# Substitutions in a minibinder against a Plakobranchidae reverse transcriptase

The target is a reverse transcriptase from Plakobranchidae, possibly a single domain of it.

Target sequence: MPDYLSRLDNKYNWKIHPNLFRYLDNIWGPHTMDRFACMNSAQCARYNSLFFDPTTSGVDAFSQTDWRNENNFVNAPFRLLSRVLNKLDQYQALATIIAPMFRAHAFFLKLINRSIAPPIRLPKARDFCLPMSNTLPEPLRNPKWKFYAWRVCGRRNCCPADGH

Starting binder sequence: MRSPKLRRVLRFLKQIKRFIMLVIDDDDDLDLKDFKLFIRMFRNNAKAHEKRHYGDDDSLSDDEREEIREIIDEYVEELEKKFLRKRRR

Computed backbone of the complex, before any changes:
């Protein structure tokens, strides 16, 4: 397996605090599909996983065709967020995305242009993450990174020739 | 006296303004290009909220729509002043 997939596995092994998830459910929910999860990290009854497991609702979120029909919850590795936003455009889908304010990253322009509600500033990662190990994943330990919950909708005419 | 629909729109606008105020306060390195992206986000969110919730022409009066436009411009001006004050040279 390439290093890329190894890093994806590590990202899938943590979740946001249940109180924060309940809050997001109250304002933007109910969320119906957790797109990047596993049996131990899923925060919705239905979830997509990287590998088969007995309770997954589908393997590989990017191969799924039901994005439009779901209220999508997305806690994904940052490198995948641009692809997620393209998927939302493809299906004109709604999602809540957990992501930092990485203004220089390609996903940021796509994210801000698809925002449909005020982003919610999250507390420090120590207070909003439940790691599946004894320590926070390395990306979440950086105190300079400010995380937000973003409410987004895919753009109806998602031809990326000139647009974002 | 403002209608319930107008009050909901104005509350939404205030929430977006507060978010951008937070970004300006938290990010000493926010440049003009990025600030303009947040202003565009503000205007796009306002337009989308109006269409999503009160977008048909019969849901808000012409006077209410004008008041919304005036408040949007006022909030943008406040954000611009805050941004410039934060970045004074």
């Amino acid at each position: 397996m390439p290093d890329y997939l190894s890093r994806l596995d590590n990202k899938y092994n943590w979740k946001i605090h249940p109180n924060l998830f309940r809050y997001l459910d109250n304002i933007w929910g109910p969320h119906t599909m957790d797109r990047f999860a596993c049996m131990n990290s899923a925060q919705c009854a239905r979830y997509n996983s990287l590998f088969f497991d007995p309770t997954t609702s589908g393997v590989d979120a990017f191969s799924q065709t039901d994005w439009r029909n779901e209220n999508n919850f997305v806690n994904a590795p940052f490198r995948l967020l641009s692809r997620v936003l393209n998927k939302l455009d493809q299906y004109q889908a709604l999602a809540t995305i957990i992501a930092p304010m990485f203004r220089a990253h390609a996903f940021f322009l796509k994210l801000i242009n698809r925002s449909i509600a005020p982003p919610i500033r999250l507390p420090k990662a120590r207070d909003f993450c439940l790691p599946m190990s004894n320590t926070l994943p390395e990306p979440l330990r950086n105190p300079k990174w400010k995380f937000y919950a973003w409410r987004v909708c895919g753009r109806r005419n998602c031809c990326p020739a000139d647009g974002h | 006296m403002r209608s319930p629909k107008l009050r909901r729109v104005l509350r939404f606008l205030k929430q977006i303004k507060r978010f951008i105020m937070l970004v300006i306060d938290d990010d000493d390195d926010l440049d003009l290009k990025d600030f303009k992206l947040f202003i565009r986000m503000f205007r796009n969110n306002a337009k989308a909220h109006e269409k999503r919730h009160y977008g048909d022409d019969d849901s808000l009066s012409d006077d209410e729509r004008e008041e919304i436009r005036e408040i949007i411009d006022e909030y943008v001006e406040e954000l611009e002043k805050k941004f410039l004050r934060k970045r004074r040279r």

All structures and binding outcomes here are computed, and none has been checked by experiment.

1. The first mutant of the binder combines D26E in helix 1 with N45Q in helix 2. D26 forms a salt bridge with target R121, while N45 hydrogen-bonds to the backbone of target S115 and A117 and rests on I116. The mutant is predicted to bind more tightly and becomes the reference. E26 keeps the bridge and reaches target K146; Q45 keeps the backbone bonds, adds a hydrogen bond to S115 and packs along S115–A117. Extra reach may help at either position.

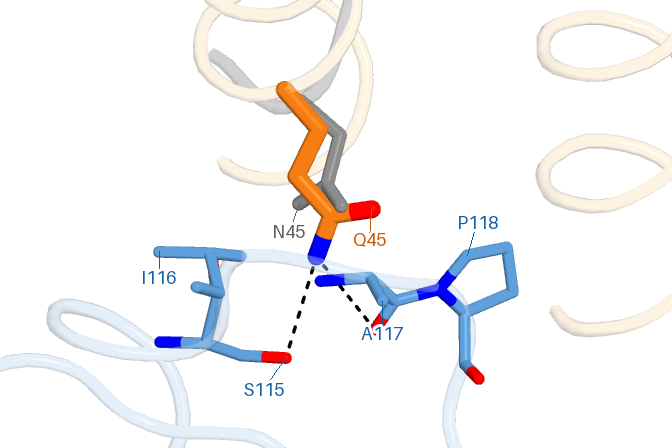
N45Q beside target S115–P118, with the old side chain gray, the new one orange and target residues blue. In every panel, a dashed line is a polar contact in that particular model; only those that persist from model to model count as bonds in the text.

2. F12T replaces a helix 1 ring that lies against target A117 and P118. Predicted binding is far weaker, and the reference stays. Threonine only grazes P118, probably being too short to cover this nonpolar patch.

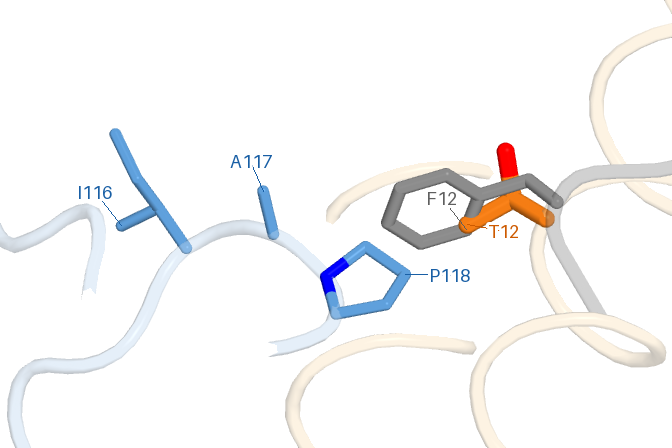
F12T beside target I116, A117 and P118.

3. D27E lengthens a loop residue that pairs with target R103. This mutant is predicted to bind more tightly and takes over as the reference. The same salt bridge forms, so the contacts offer no clear explanation, though a longer side chain may meet the arginine more comfortably.

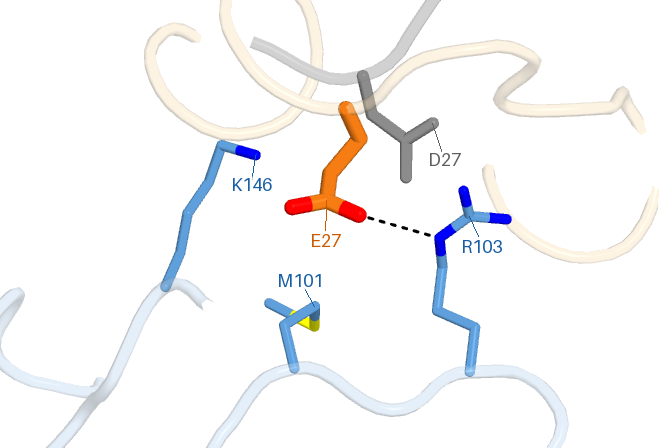
D27E with target M101, R103 and K146.

4. R52A and Y54A trim two helix 2 residues: R52 leans on target P160, and Y54 has no lasting target contact. Predicted binding is essentially unchanged, and neither substitution is kept. A52 now touches target C159 and A54 stays free, suggesting that both large side chains are dispensable.

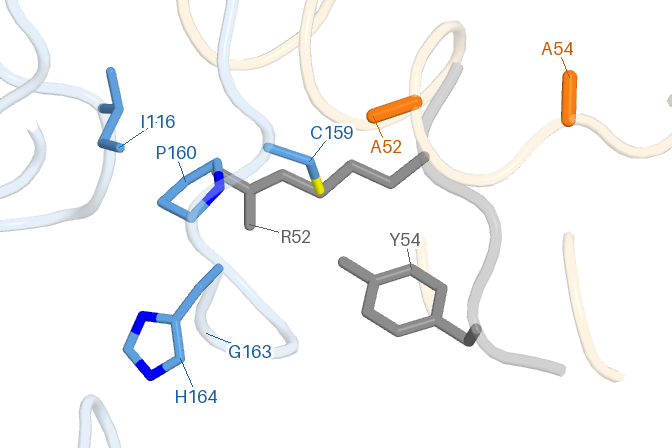
R52A and Y54A near target I116, C159 and P160.

5. Next come L22F, E26D, R52I and H53Y. In the reference, L22 lies against target R121, E26 engages R121 and K146, R52 rests on P160, and H53 brushes that proline. The mutant is predicted to bind about as well and is set aside. F22 still meets R121, D26 bridges both basic residues, and positions 52 and 53 disengage. Binder M41 gains packing while Q15 and F19 lose some, so gains and losses may cancel.

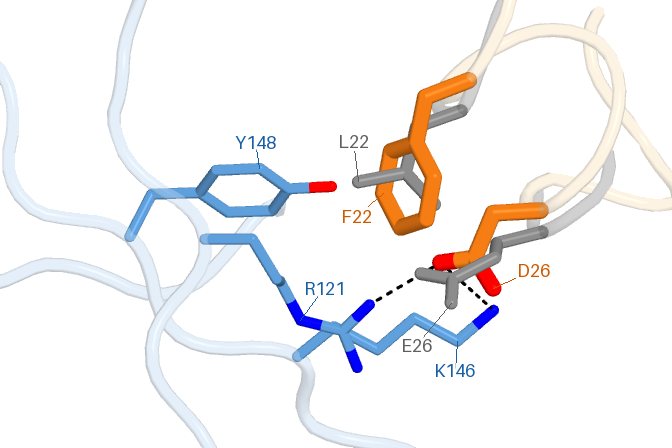
E26D and L22F with target R121, K146 and Y148.

6. F19W enlarges a helix 1 ring that sits among target M101, P119 and Y148. The mutant is predicted to bind more weakly, so F19 stays. Tryptophan keeps all three neighbors and adds target W150, but binder Q45 loses its hydrogen bond to the A117 backbone. The bulkier ring may nudge the binder out of register.

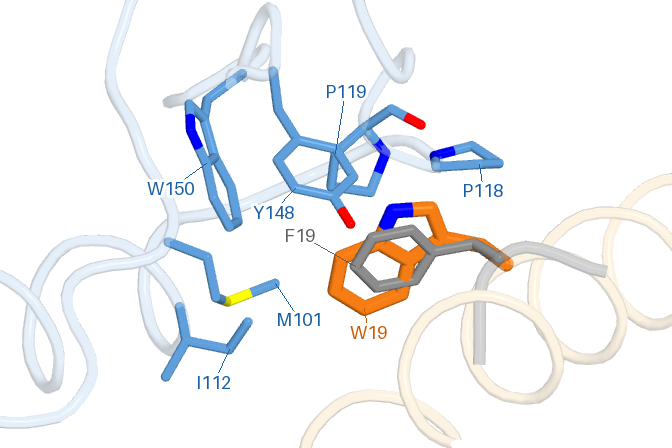
F19W among target M101, P119, Y148 and W150.

7. D34Q and L37E alter helix 2, where D34 packs and pairs with target R103 and L37 contacts target L109. Predicted binding holds level, and the reference is retained. Q34 trades the salt bridge for a hydrogen bond, while E37 still lies on L109, presumably through its methylenes. In this combination, neither the charge at 34 nor the leucine seems essential.

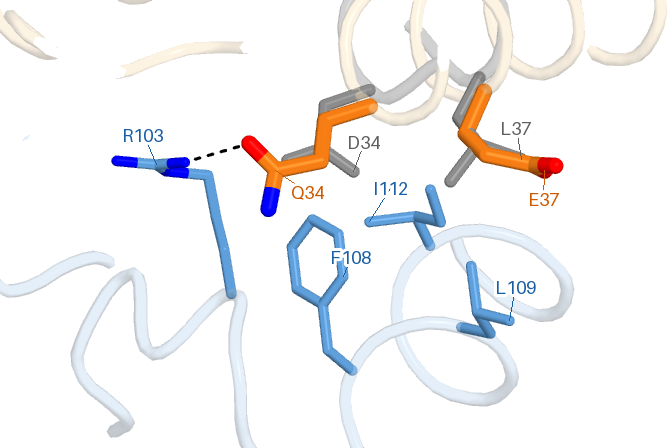
L37E and D34Q with target R103, F108, L109 and I112.

8. D28K reverses the charge of a loop residue with no consistent target contact. It makes no appreciable difference to predicted binding and is not adopted. The lysine finds no partner either, which probably explains the tolerance.

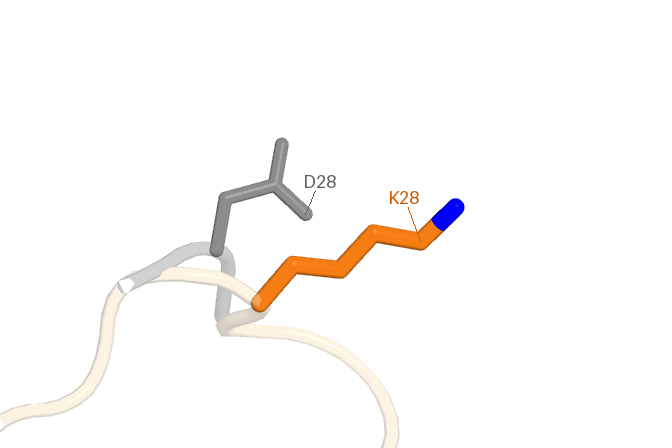
D28K, with no target residue near enough to draw.

9. D34E extends the acid that lies against target R103 and forms a salt bridge with it. The prediction is for similar binding, leaving the reference as it is. Glutamate reproduces both interactions, so the flexible arginine apparently accommodates either length.

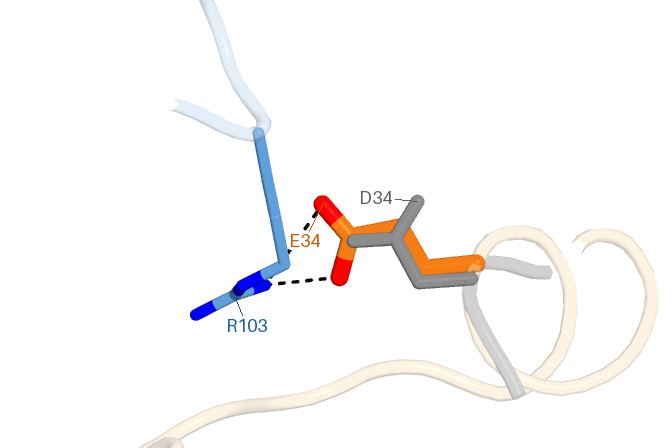
D34E beside target R103.

10. R52A, this time alone, removes the side chain resting on target P160. Predicted binding again hardly moves, and the substitution is dropped. Alanine skims target C159, binder H49 takes over on P160, and binder F12 loses touch with A117. As with the earlier replacements, the arginine appears to contribute little.

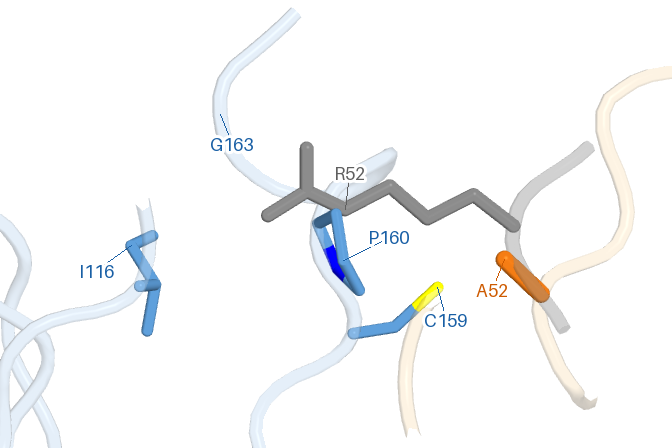
R52A near target I116, C159 and P160.

11. F19E and F38L replace two rings, F19 against target M101, P119 and Y148, and F38 in helix 2 against target M101, F108 and I112. The mutant is predicted to bind far more weakly and is discarded. It cannot be placed reliably on the target, so its contacts are unknown. Putting a charge on a nonpolar surface and shrinking a neighboring anchor could each be responsible.

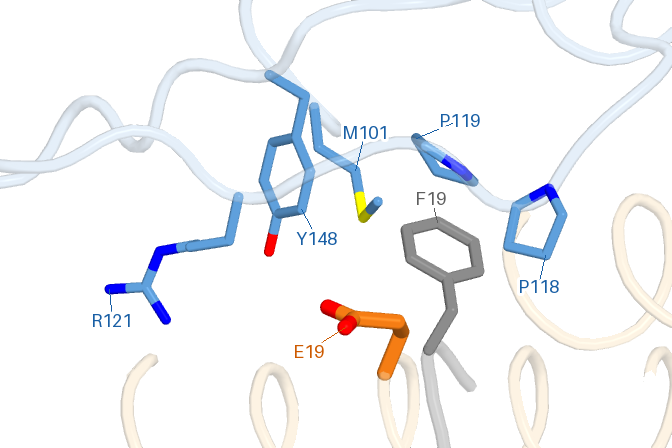
F19E with target M101, P119, R121 and Y148.

12. This mutant carries I16A, L22E, D34E and R40N. I16 contacts target P118, L22 lies on R121, D34 pairs with R103, and R40 has no stable partner in the reference. Tighter binding is predicted, and all four substitutions enter the new reference. A16 and E34 preserve their contacts, E22 comes free, and N40 grazes target N113. Binder M41 and A48 gain packing on target S115 and I116, while Q15, E26 and Q45 each lose an interaction. The helices may settle differently, but no single substitution can be credited, and D34E alone was neutral.

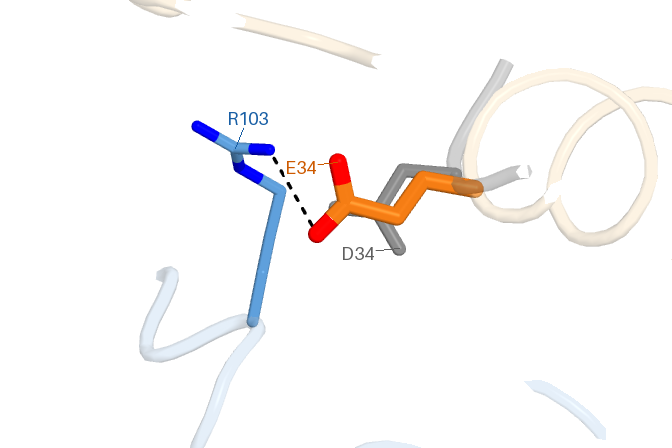
D34E next to target R103.

13. Q15D changes a helix 1 residue that now only brushes target P118, and L60F changes a loop residue with no regular target contact. Predicted binding is much the same, so neither is carried forward. D15 remains marginal and F60 finds no partner, consistent with both lying outside the core interface.

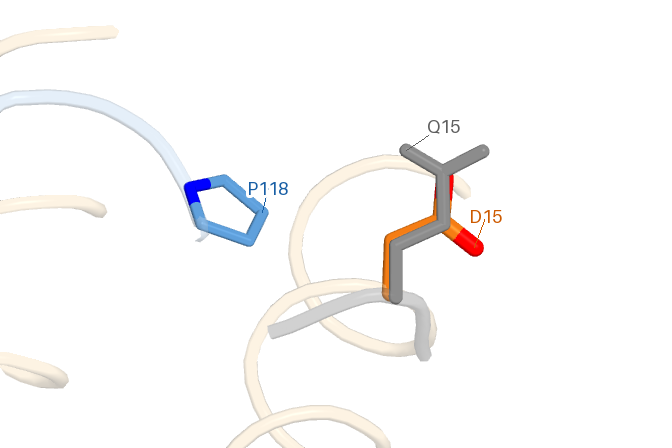
Q15D near target P118.

14. F19Y adds a hydroxyl to the ring on target P119 and Y148, while L37G strips away the side chain on target L109. The mutant is predicted to bind far more weakly, and the reference stands. Y19 keeps both neighbors, but G37 leaves L109 and scarcely reaches I112. New contacts from binder V23 to target M101, and from E27 and D29 to R103, do not compensate. Glycine may cost both packing and helix stability, which would fit the tolerance of glutamate here, though the hydroxyl could also be at fault.

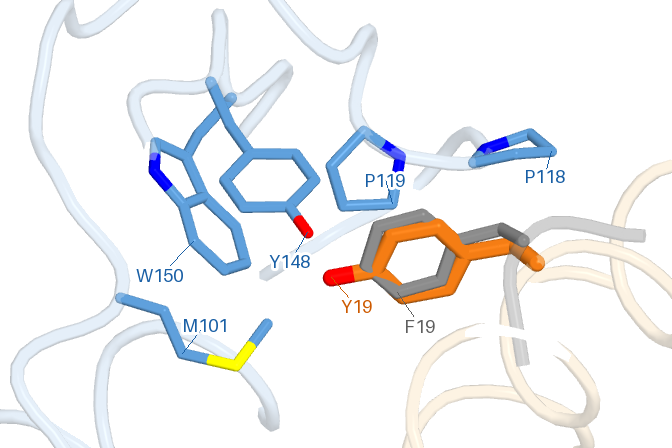
F19Y among target M101, P119, Y148 and W150.

15. F38Y and N44S change helix 2, where F38 packs against target M101, F108 and I112, and N44 just reaches target N113. Weaker binding is predicted, and the mutant is not kept. Y38 loses M101 and S44 makes no lasting contact. Binder D28 and A48 also lose interactions, while Q15, E22 and E26 gain some. A hydroxyl may sit poorly in this nonpolar site, but its effect cannot be separated from that of N44S.

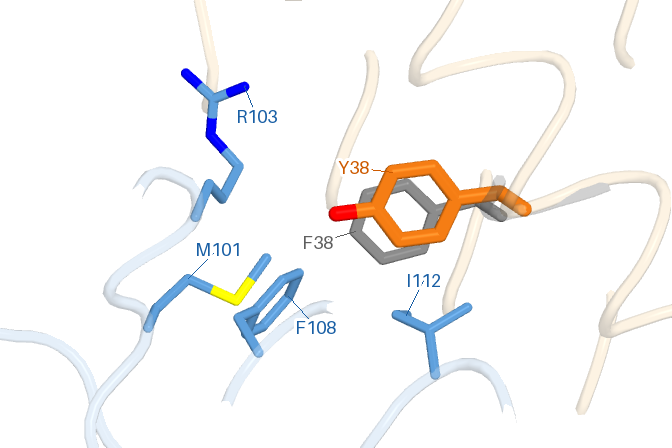
F38Y with target M101, R103, F108 and I112.

The best design is mutant 12, carrying I16A, L22E, D26E, D27E, D34E, R40N and N45Q. It is predicted to bind far more tightly than the starting binder, with a confidently modelled interface.

Final binder sequence: MRSPKLRRVLRFLKQAKRFIMEVIDEEDDLDLKEFKLFINMFRNQAKAHEKRHYGDDDSLSDDEREEIREIIDEYVEELEKKFLRKRRR

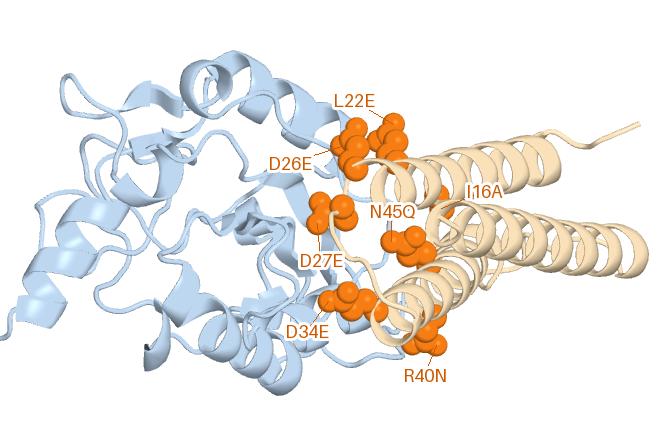
The final complex, with the target pale blue, the binder pale orange and side chains that differ from the start as orange spheres.

For this target, the predictions favor three phenylalanines in the binder: F12 on target A117 and P118, F19 on P119 and Y148, and F38 on M101, F108 and I112. Binder L37 and M41 extend this nonpolar face over target L109, I112 and S115, and alanines suffice at 16 and 48. Around it, the predictions favor acids at binder positions 26, 27 and 34, facing target R121, K146 and R103, with glutamate preferred at 27 and either length serving at 34. Glutamine at 45 suits the hydrogen-bonding groups of target S115 and A117. Binder positions 15, 28, 52, 54 and 60 tolerate the changes tried.

The clearest things to avoid are a small polar residue at 12 and tryptophan at 19. Glutamate or tyrosine at 19, leucine or tyrosine at 38, and glycine at 37 are also suspect, although each accompanied weaker predicted binding only as part of a pair.